User: The target is a phage head-tail adapter protein from Micrococcales.

Target sequence: MLPSLMRQSFTRLRAPLVDDGHDNETQDWSKAQALEISNCLITPGATDEVIANRNGVLIQFTVHAPAGADVQALDRAIYQGVEYEIDGEPERWDTGVLDHTVIYLKKWRG

Starting nanobody sequence: QVQLQESGGGLVQPGGSLRLSCAASGRISSYHLDSWFRQAPGKEREFVATAMWGYGFIFYADSVQGRFTVSRDNAKNTVYLQMNSLKPEDTAVYYCAIIQIRRGGLIIDYWGQGTQVTVSS

A model of the two together, with the target as the first chain:
Amino acid sequence: MLPSLMRQSFTRLRAPLVDDGHDNETQDWSKAQALEISNCLITPGATDEVIANRNGVLIQFTVHAPAGADVQALDRAIYQGVEYEIDGEPERWDTGVLDHTVIYLKKWRG
Amino acid sequence: QVQLQESGGGLVQPGGSLRLSCAASGRISSYHLDSWFRQAPGKEREFVATAMWGYGFIFYADSVQGRFTVSRDNAKNTVYLQMNSLKPEDTAVYYCAIIQIRRGGLIIDYWGQGTQVTVSS
């Protein structure tokens, strides 16, 4: 029943890290790699608890993705043609009964 | 605690219309999905429609898109499913449900008892 609701997708963008010549690594967004993350439910906003714990950062969407979804905090997302940053680490709920990944999307601030 | 009760089911000919109601009693958080599911004999319960009021989020299964419309009367705390252009394939028990979205994922917290819709000539 819930799987029949989980029919949305978004594109994950990941920039490889490159050496800046000063013993630092930076993201090279010109070489970003895309991966489609399917079988999601993507809802607008977030709970009041989530928003309060993020010092009022506006979460545009909450993504409910499959367990083990290949998404990390430094990735970006494209959803409905708009690019978003990921707020915090994806939450991994690996309980053995209802495994899933929760991802919060915020507006990219350039 | 929330209780849900569906009504409005019945027997209708192909091409006909029905409106289902889902009356809720009790307190519901503001961040939730009002949803409709259905179950035909011998099949798994499947998604039909869902809405998050106040966010402009309404989503339908492909099989009912354009034929079914979900709406809400806040004063009566009642959600509706308007079903038009009904087909024999729509024959099922229809359930309303509330899906809470909270930290840790989606939980279907409350189900109604179901109402039978039968589409036959």
């Amino acid at each position: 029943m819930l799987p029949s609701l989980m029919r949305q997708s978004f594109t994950r963008l990941r920039a490889p890290l490159v050496d800046d010549g000063h013993d630092n690594e930076t993201q090279d967004w010109s070489k970003a790699q895309a991966l489609e993350i399917s079988n999601c439910l993507i809802t607008p906003g977030a709970t009041d608890e989530v928003i309060a714990n993020r010092n009022g950062v506006l979460i545009q969407f909450t993504v409910h993705a499959p367990a083990g979804a290949d998404v990390q905090a430094l990735d970006r997302a494209i959803y409905q043609g708009v690019e978003y940053e990921i707020d915090g680490e994806p939450e991994r709920w690996d309980t053995g009964v209802l495994d899933h990944t929760v991802i919060y999307l915020k507006k990219w601030r350039g | 605690q929330v209780q849900l009760q569906e009504s409005g089911g019945g027997l209708v000919q192909p091409g006909g219309s029905l409106r289902l109601s889902c009356a809720a009693s009790g307190r519901i958080s503001s961040y939730h999905l009002d949803s409709w599911f259905r179950q035909a004999p011998g099949k798994e319960r499947e998604f039909v429609a869902t809405a998050m009021w106040g966010y402009g989020f309404i989503f339908y299964a492909d099989s009912v898109q354009g034929r079914f419309t979900v709406s809400r009367d806040n004063a009566k705390n009642t959600v509706y499913l308007q079903m038009n252009s009904l087909k024999p394939e729509d024959t099922a028990v229809y359930y309303c449900a509330i899906i809470q979205i909270r930290r840790g994922g989606l939980i279907i917290d409350y189900w109604g008892q179901g109402t039978q819709v039968t589409v036959s000539s």

All structures and binding changes discussed here are computational predictions, not observations.

The first variant is I107→L in the binder's CDR3, numbering sequentially along each chain. I107 has no lasting contact with the target. Does this mutation weaken the interaction?

Model: No, the predicted interaction is essentially unaffected. L107 only grazes target L2, probably too lightly to matter. The starting design stays.

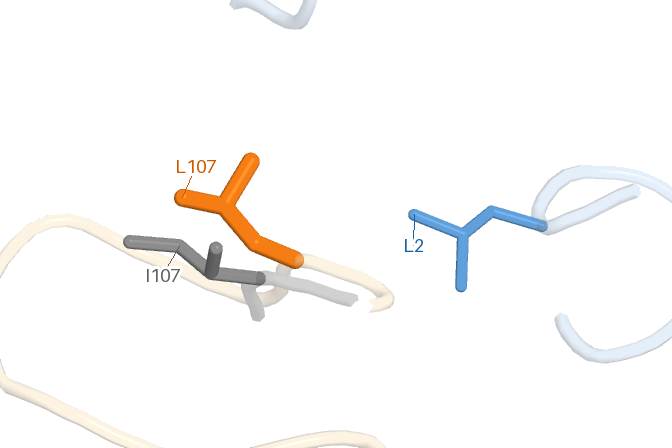
I107→L beside target L2, with the old side chain in gray, the new one in orange and the target in blue. In every panel, a dashed line is a polar contact in that particular model; a bond that most other predictions lack is treated as absent in the text.

User: Binder Y31, in CDR1, hydrogen-bonds to target T43 and the P44 and G45 backbone, and lies along G45 to T47. Y55, in CDR2, rests on target P44, and the backbone of G105, in CDR3, bonds to target H100. Should I expect Y31→I/Y55→F/G105→D to boost binding?

Model: No, expect no change. I31 merely brushes target A46 and T47, F55 still covers P44, and D105 trades the H100 bond for contact with target W93. Losses and gains may cancel, and none of these mutations is kept.

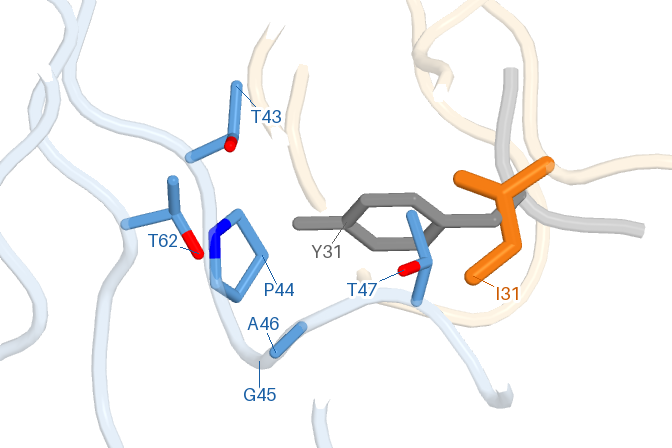
Y31→I beside target T43 to T47 and T62.

User: In CDR3, R103 forms a salt bridge with target E91, the G104 backbone bonds to target H100, and L106 sits against target L41 and H64. Up, down or flat: binding after R103→Q/G104→F/L106→F?

Model: Flat, in the prediction. Q103 meets target E49, both phenylalanines reach target W93, and binder I108 leaves target M1 and L2. New aromatic packing may offset the lost salt bridge. The starting design stays.

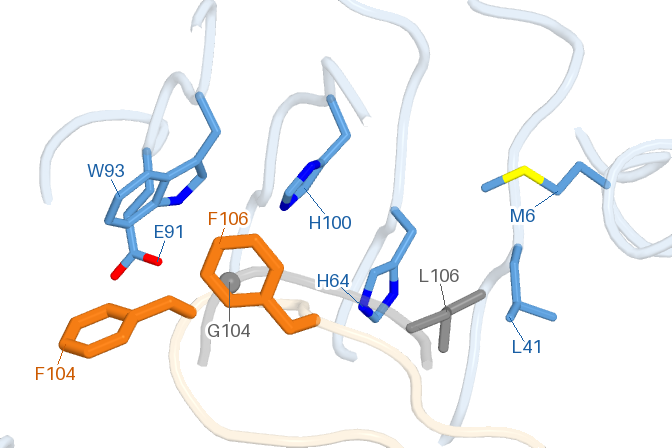
L106→F and G104→F with target L41, H64, E91, W93 and H100.

User: Y31→T alone removes the binder tyrosine lying along target T43 to T47. Which way does it shift affinity?

Model: Neither way; predicted affinity is about unchanged, so it is not kept. T31 retains only a glancing contact with target T47. The contacts do not explain why losing the tyrosine's hydrogen bonds costs so little here.

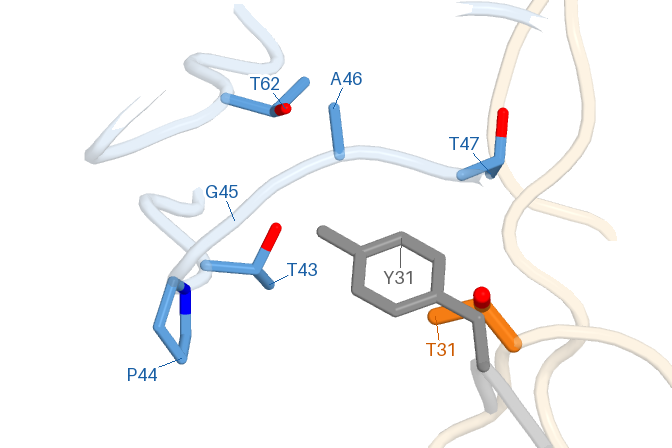
Y31→T beside target T43 to T47 and T62.

User: G104→M replaces the CDR3 glycine whose backbone bonds to target H100. True or false: the binder no longer binds as well as the starting design.

Model: False; it is predicted to bind better, and becomes the best design so far. M104 lies against target W93. Nearby, binder R102 gains a backbone hydrogen bond to target H64, while binder R103 gains one to W93 and touches target V50. Methionine's flexible, nonpolar side chain suits an aromatic surface, and replacing glycine may also steady the loop.

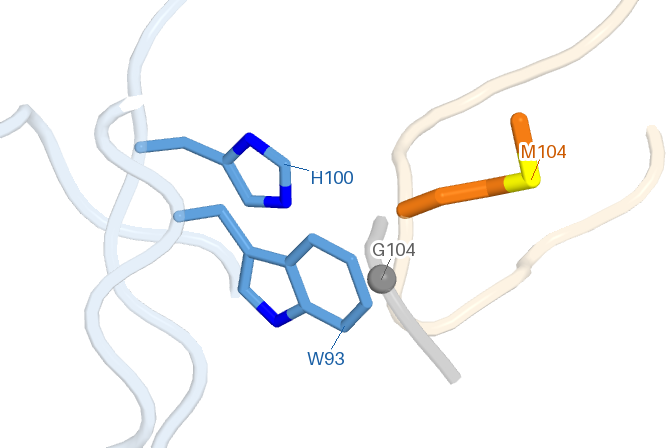
G104→M with target W93 and H100.

User: On top of that comes I58→T, at a CDR2 position with no stable target contact. In deciding what to keep, should I expect this variant to bind worse?

Model: No, it is predicted to bind better, and it is carried forward. T58 makes no stable contact either, but binder M52 now touches target T43, and binder Y55 reaches target G45. The effect is presumably indirect, perhaps through how CDR2 sits.

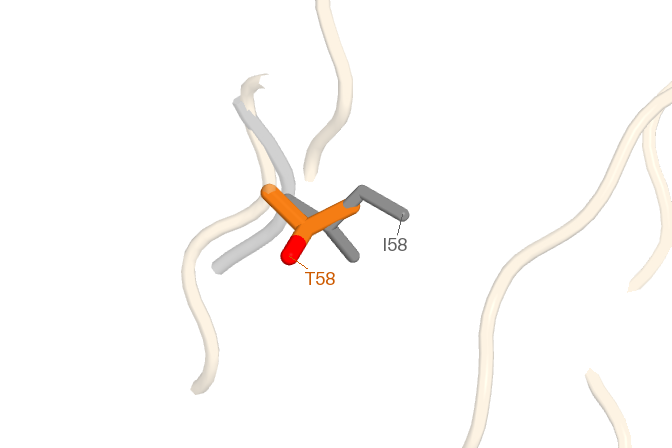
I58→T, with no target residue near enough to be drawn.

User: Binder I28 in CDR1 and G54 in CDR2 have no persistent target contacts, while F59 in CDR2 now rests against target R7 and Q8. Does I28→T/G54→E/F59→M weaken the interaction?

Model: No, the modelled interaction tightens, making this the best design so far. T28 and E54 stay off the interface, and M59 keeps the R7 and Q8 contacts. Binder F47 gains target R7 and binder I108 regains target M1, though binder L33 leaves target T43. A slimmer residue at 59 may help its neighbours settle, but no single mutation can take the credit.

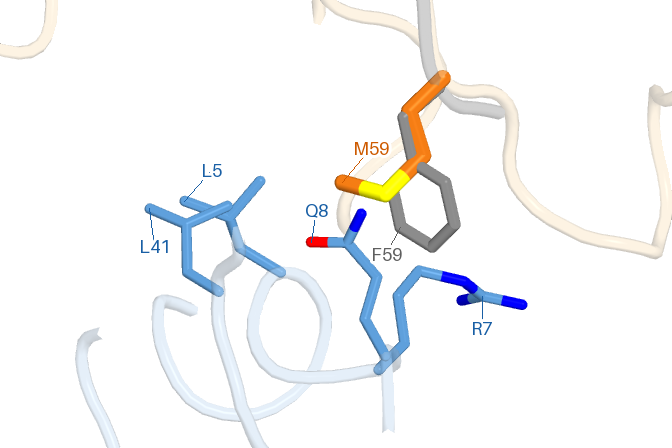
F59→M with target L5, R7, Q8 and L41.

User: In this design, binder G105 only skims target H64 and H100. Should I expect G105→D to boost binding?

Model: No, expect no change. D105 skims the same histidines, and binder L33 returns to target T43. The carboxylate apparently finds no firm partner, and glycine stays.

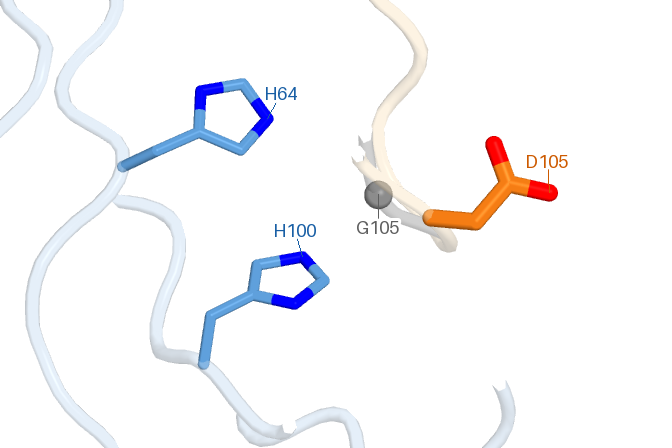
G105→D near target H64 and H100.

User: In CDR1, S30 grazes target D48, and Y31 is hydrogen-bonded and packed along target T43 to T47. In CDR3, I108 contacts target M1 and L2. Up, down or flat after S30→N/Y31→T/I108→F?

Model: Sharply down, in the prediction, so the variant is dropped. N30 loses contact, T31 hardly reaches target T47, and F108 shifts to target L2 and L5. Binder R102 and R103 also lose backbone bonds to target H64 and H100. Y31→T was neutral in the starting design, so either the other mutations do the damage or the tyrosine matters more now, or both.

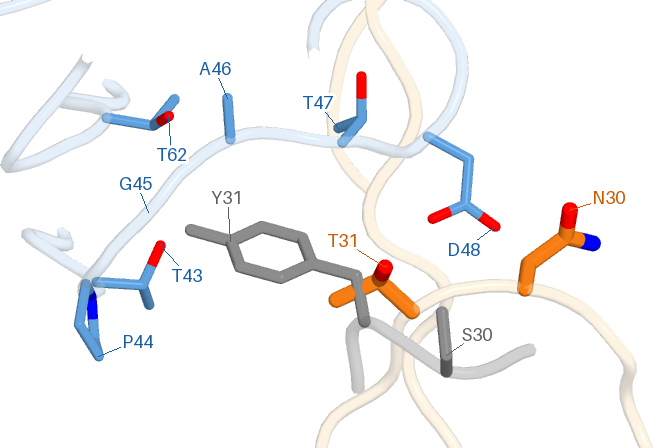
Y31→T and S30→N beside target T43 to D48.

User: Binder M59 touches target R7 and Q8, and binder L106 touches target L41 and H64. Binder R103 pairs with target E91, lies against V50 and W93, and makes backbone bonds to W93 and H100. Predict the direction in which M59→Q/R103→N/L106→H shifts affinity.

Model: Downward; predicted affinity drops steeply, and nothing is kept. Q59 retains only target Q8, N103 only touches target E49, and H106 has no steady partner. Binder R102 and I108 also lose contacts. Putting these polar residues into CDR3 plausibly loosens the loop's hold, though the mutations' effects cannot be separated.

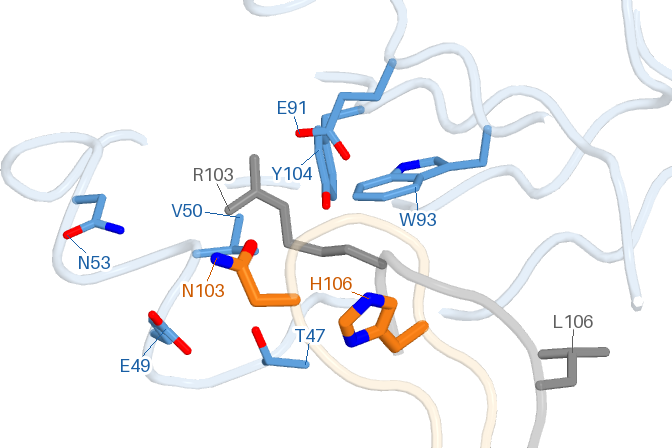
R103→N and L106→H with target E49, V50, E91 and W93.

User: R103→P/L106→I/I108→Y changes those same CDR3 residues, plus the isoleucine on target M1 and L2. True or false: it binds less well than the best design so far.

Model: False; it is predicted to bind about as well, though it is not adopted. P103 sits against target T47 and E49, while I106 and Y108 make no lasting contact. Binder I107 takes up target H64 and the binder's G105 backbone bonds to target H100, but binder D62 loses its salt bridge to target R7. A rearranged loop may compensate, although the contacts do not fully explain the result.

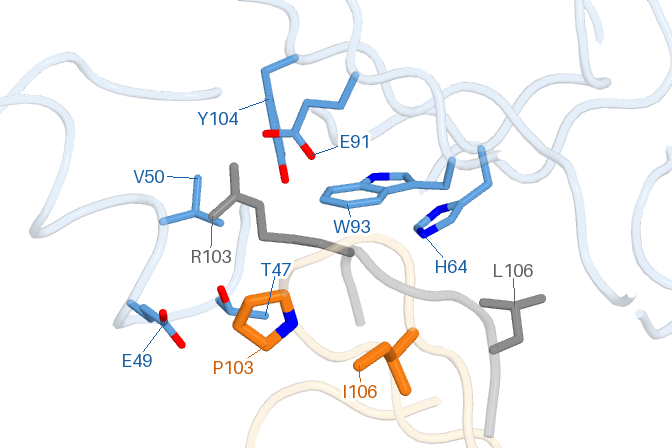
R103→P and L106→I with target T47, E49, H64, E91 and W93.

User: M52, in CDR2, lies over target T43 and P44. Should the M52→R variant bind worse than the best design so far?

Model: Yes, far worse by the prediction, so methionine stays. R52 scarcely reaches P44, binder Y31 loses its packing against that proline, and binder L33 leaves target L41. A long, charged side chain probably fits poorly where CDR1 and CDR2 close around a largely nonpolar spot.

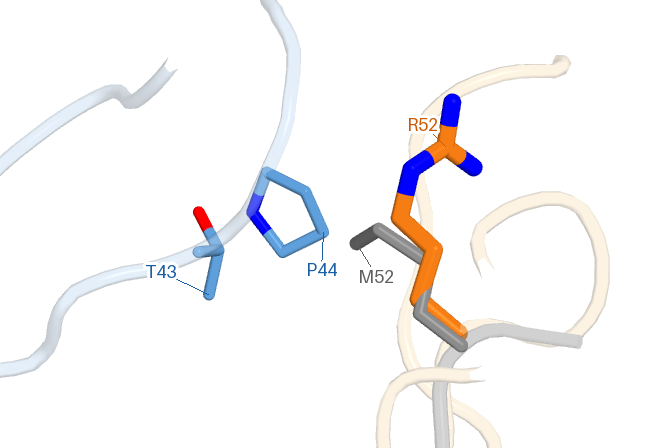
M52→R with target T43 and P44.

User: Does G105→S, at the binder glycine that skims target H64 and H100, weaken the interaction?

Model: No, the computed interaction is essentially unaffected, and the mutation is not kept. S105 lightly touches H100, with small packing shifts elsewhere. As with aspartate, a side chain here seems to add little.

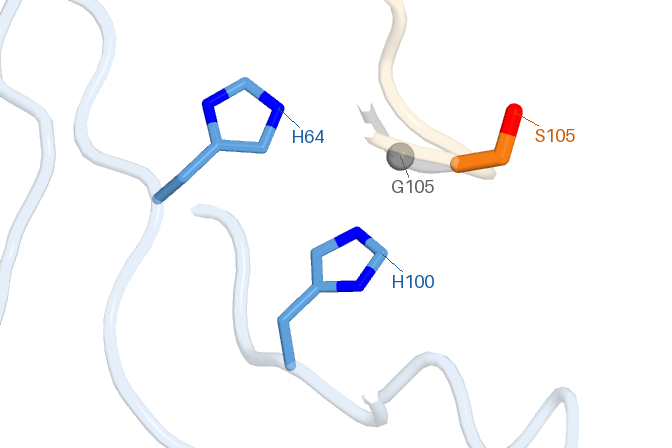
G105→S near target H64 and H100.

User: Binder Y31 hydrogen-bonds to target T43 and the backbone from T43 to G45, and lies along P44 to T47. Should I expect Y31→H to boost binding?

Model: No, expect a decline, so tyrosine stays. H31 only brushes target P44 and A46, and binder L33 loses target L41. Histidine can form hydrogen bonds, but is probably too short to reach the tyrosine's partners.

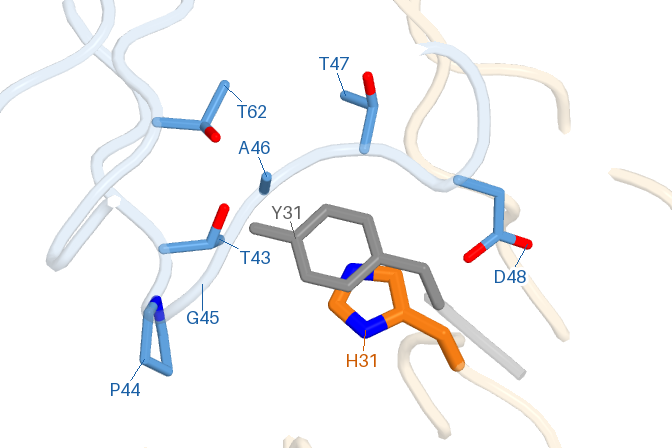
Y31→H beside target T43 to D48.

User: R103→L alone replaces the binder arginine that engages target V50, E91, W93 and H100. Is binding up, down or flat?

Model: Down, in the prediction, so arginine stays. L103 keeps the V50 contact and the backbone bond to W93, but loses the salt bridge, the W93 packing and the H100 bond. Binder R102 also loses its bond to target H64. Arginine's charge and reach likely help in this loop arrangement, although the glutamine and proline variants held level without it when neighbours changed too.

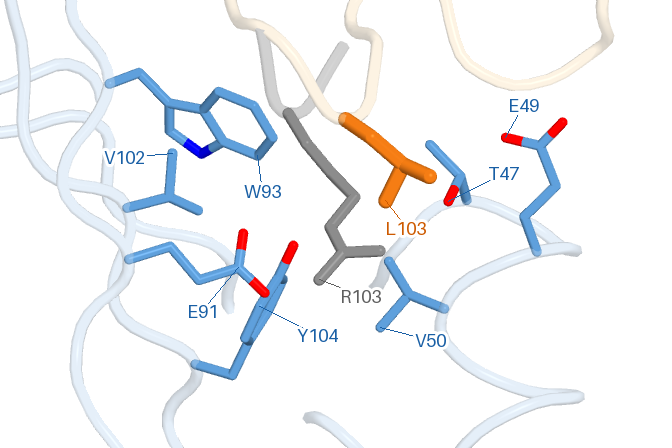
R103→L with target E49, V50, E91 and W93.

User: Y31→V puts a small, branched residue in place of the binder ring along target T43 to T47. Which way does affinity shift?

Model: Downward; predicted affinity drops, and the variant is set aside. V31 touches target D48 and makes a backbone hydrogen bond to it, while binder L33 and M59 lose target L41 and R7, respectively. The new contact apparently cannot replace the tyrosine's broader hold.

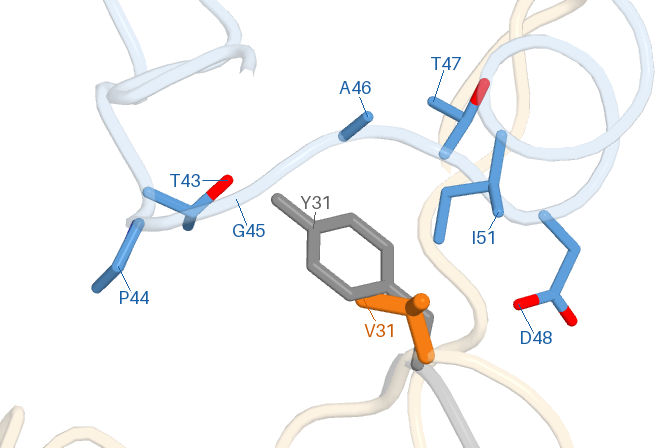
Y31→V beside target T43 to D48 and I51.

User: Y31→F removes just the binder hydroxyl near target T43 to G45. True or false: this variant binds less well than the best design so far.

Model: True, it is predicted to bind less well. F31 still lies along target G45 to T47, but the hydrogen bonds vanish, and binder L33 and M59 again lose target L41 and R7. This suggests that the hydroxyl matters in this design, even though the starting design tolerated threonine here.

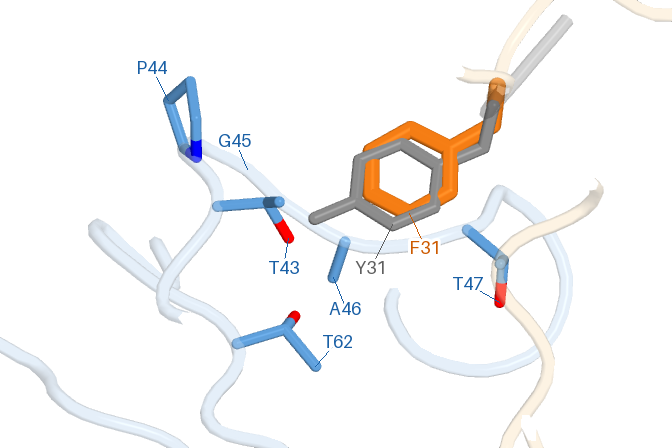
Y31→F beside target T43 to T47 and T62.

User: Which design is best overall?

Model: The one carrying I28→T/G54→E/I58→T/F59→M/G104→M. It is predicted to bind far better than the starting design, with moderate confidence in the modelled interface.

Final sequence: QVQLQESGGGLVQPGGSLRLSCAASGRTSSYHLDSWFRQAPGKEREFVATAMWEYGFTMYADSVQGRFTVSRDNAKNTVYLQMNSLKPEDTAVYYCAIIQIRRMGLIIDYWGQGTQVTVSS

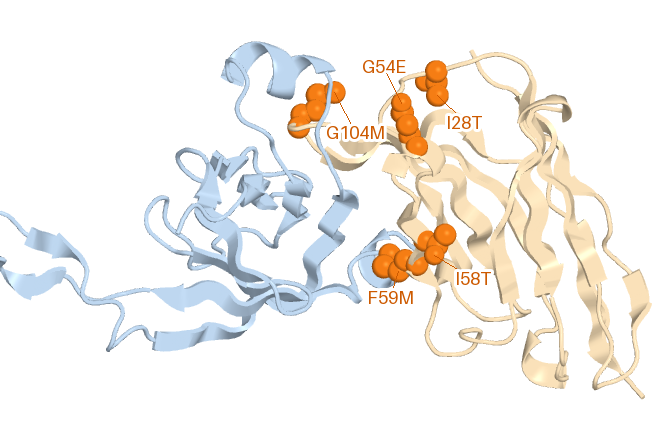
The final complex, with the target in pale blue, the binder in pale orange and the side chains that differ from the start as orange spheres.

User: What does this target want from a binder?

Model: Along target T43 to T47, the predictions favor tyrosine at binder position 31, offering both a ring and a hydroxyl, with nonpolar M52 and aromatic Y55 and F57 around target P44.

In CDR3, they favor methionine at 104 against target W93, arginine at 103 reaching target E91, and backbone hydrogen bonds to target H64, W93 and H100, while nonpolar L106 covers target L41 and H64.

At the target's N-terminal end, binder F37, R45, I108 and W111 surround M1, binder F47 and M59 cover parts of S4 to Q8, and binder D62 pairs with R7. These roles rest on modelled contacts, since none of those positions is mutated alone. Threonine at binder 58 helps without a steady target contact, whereas the substitutions tried alone at 105 and 107 change little.

The predictions argue against arginine at binder 52, against histidine, valine or phenylalanine at 31 in the improved design, and against leucine at 103. Combined mutations that strip CDR3 of its packing and backbone bonds are risky unless the loop finds other contacts.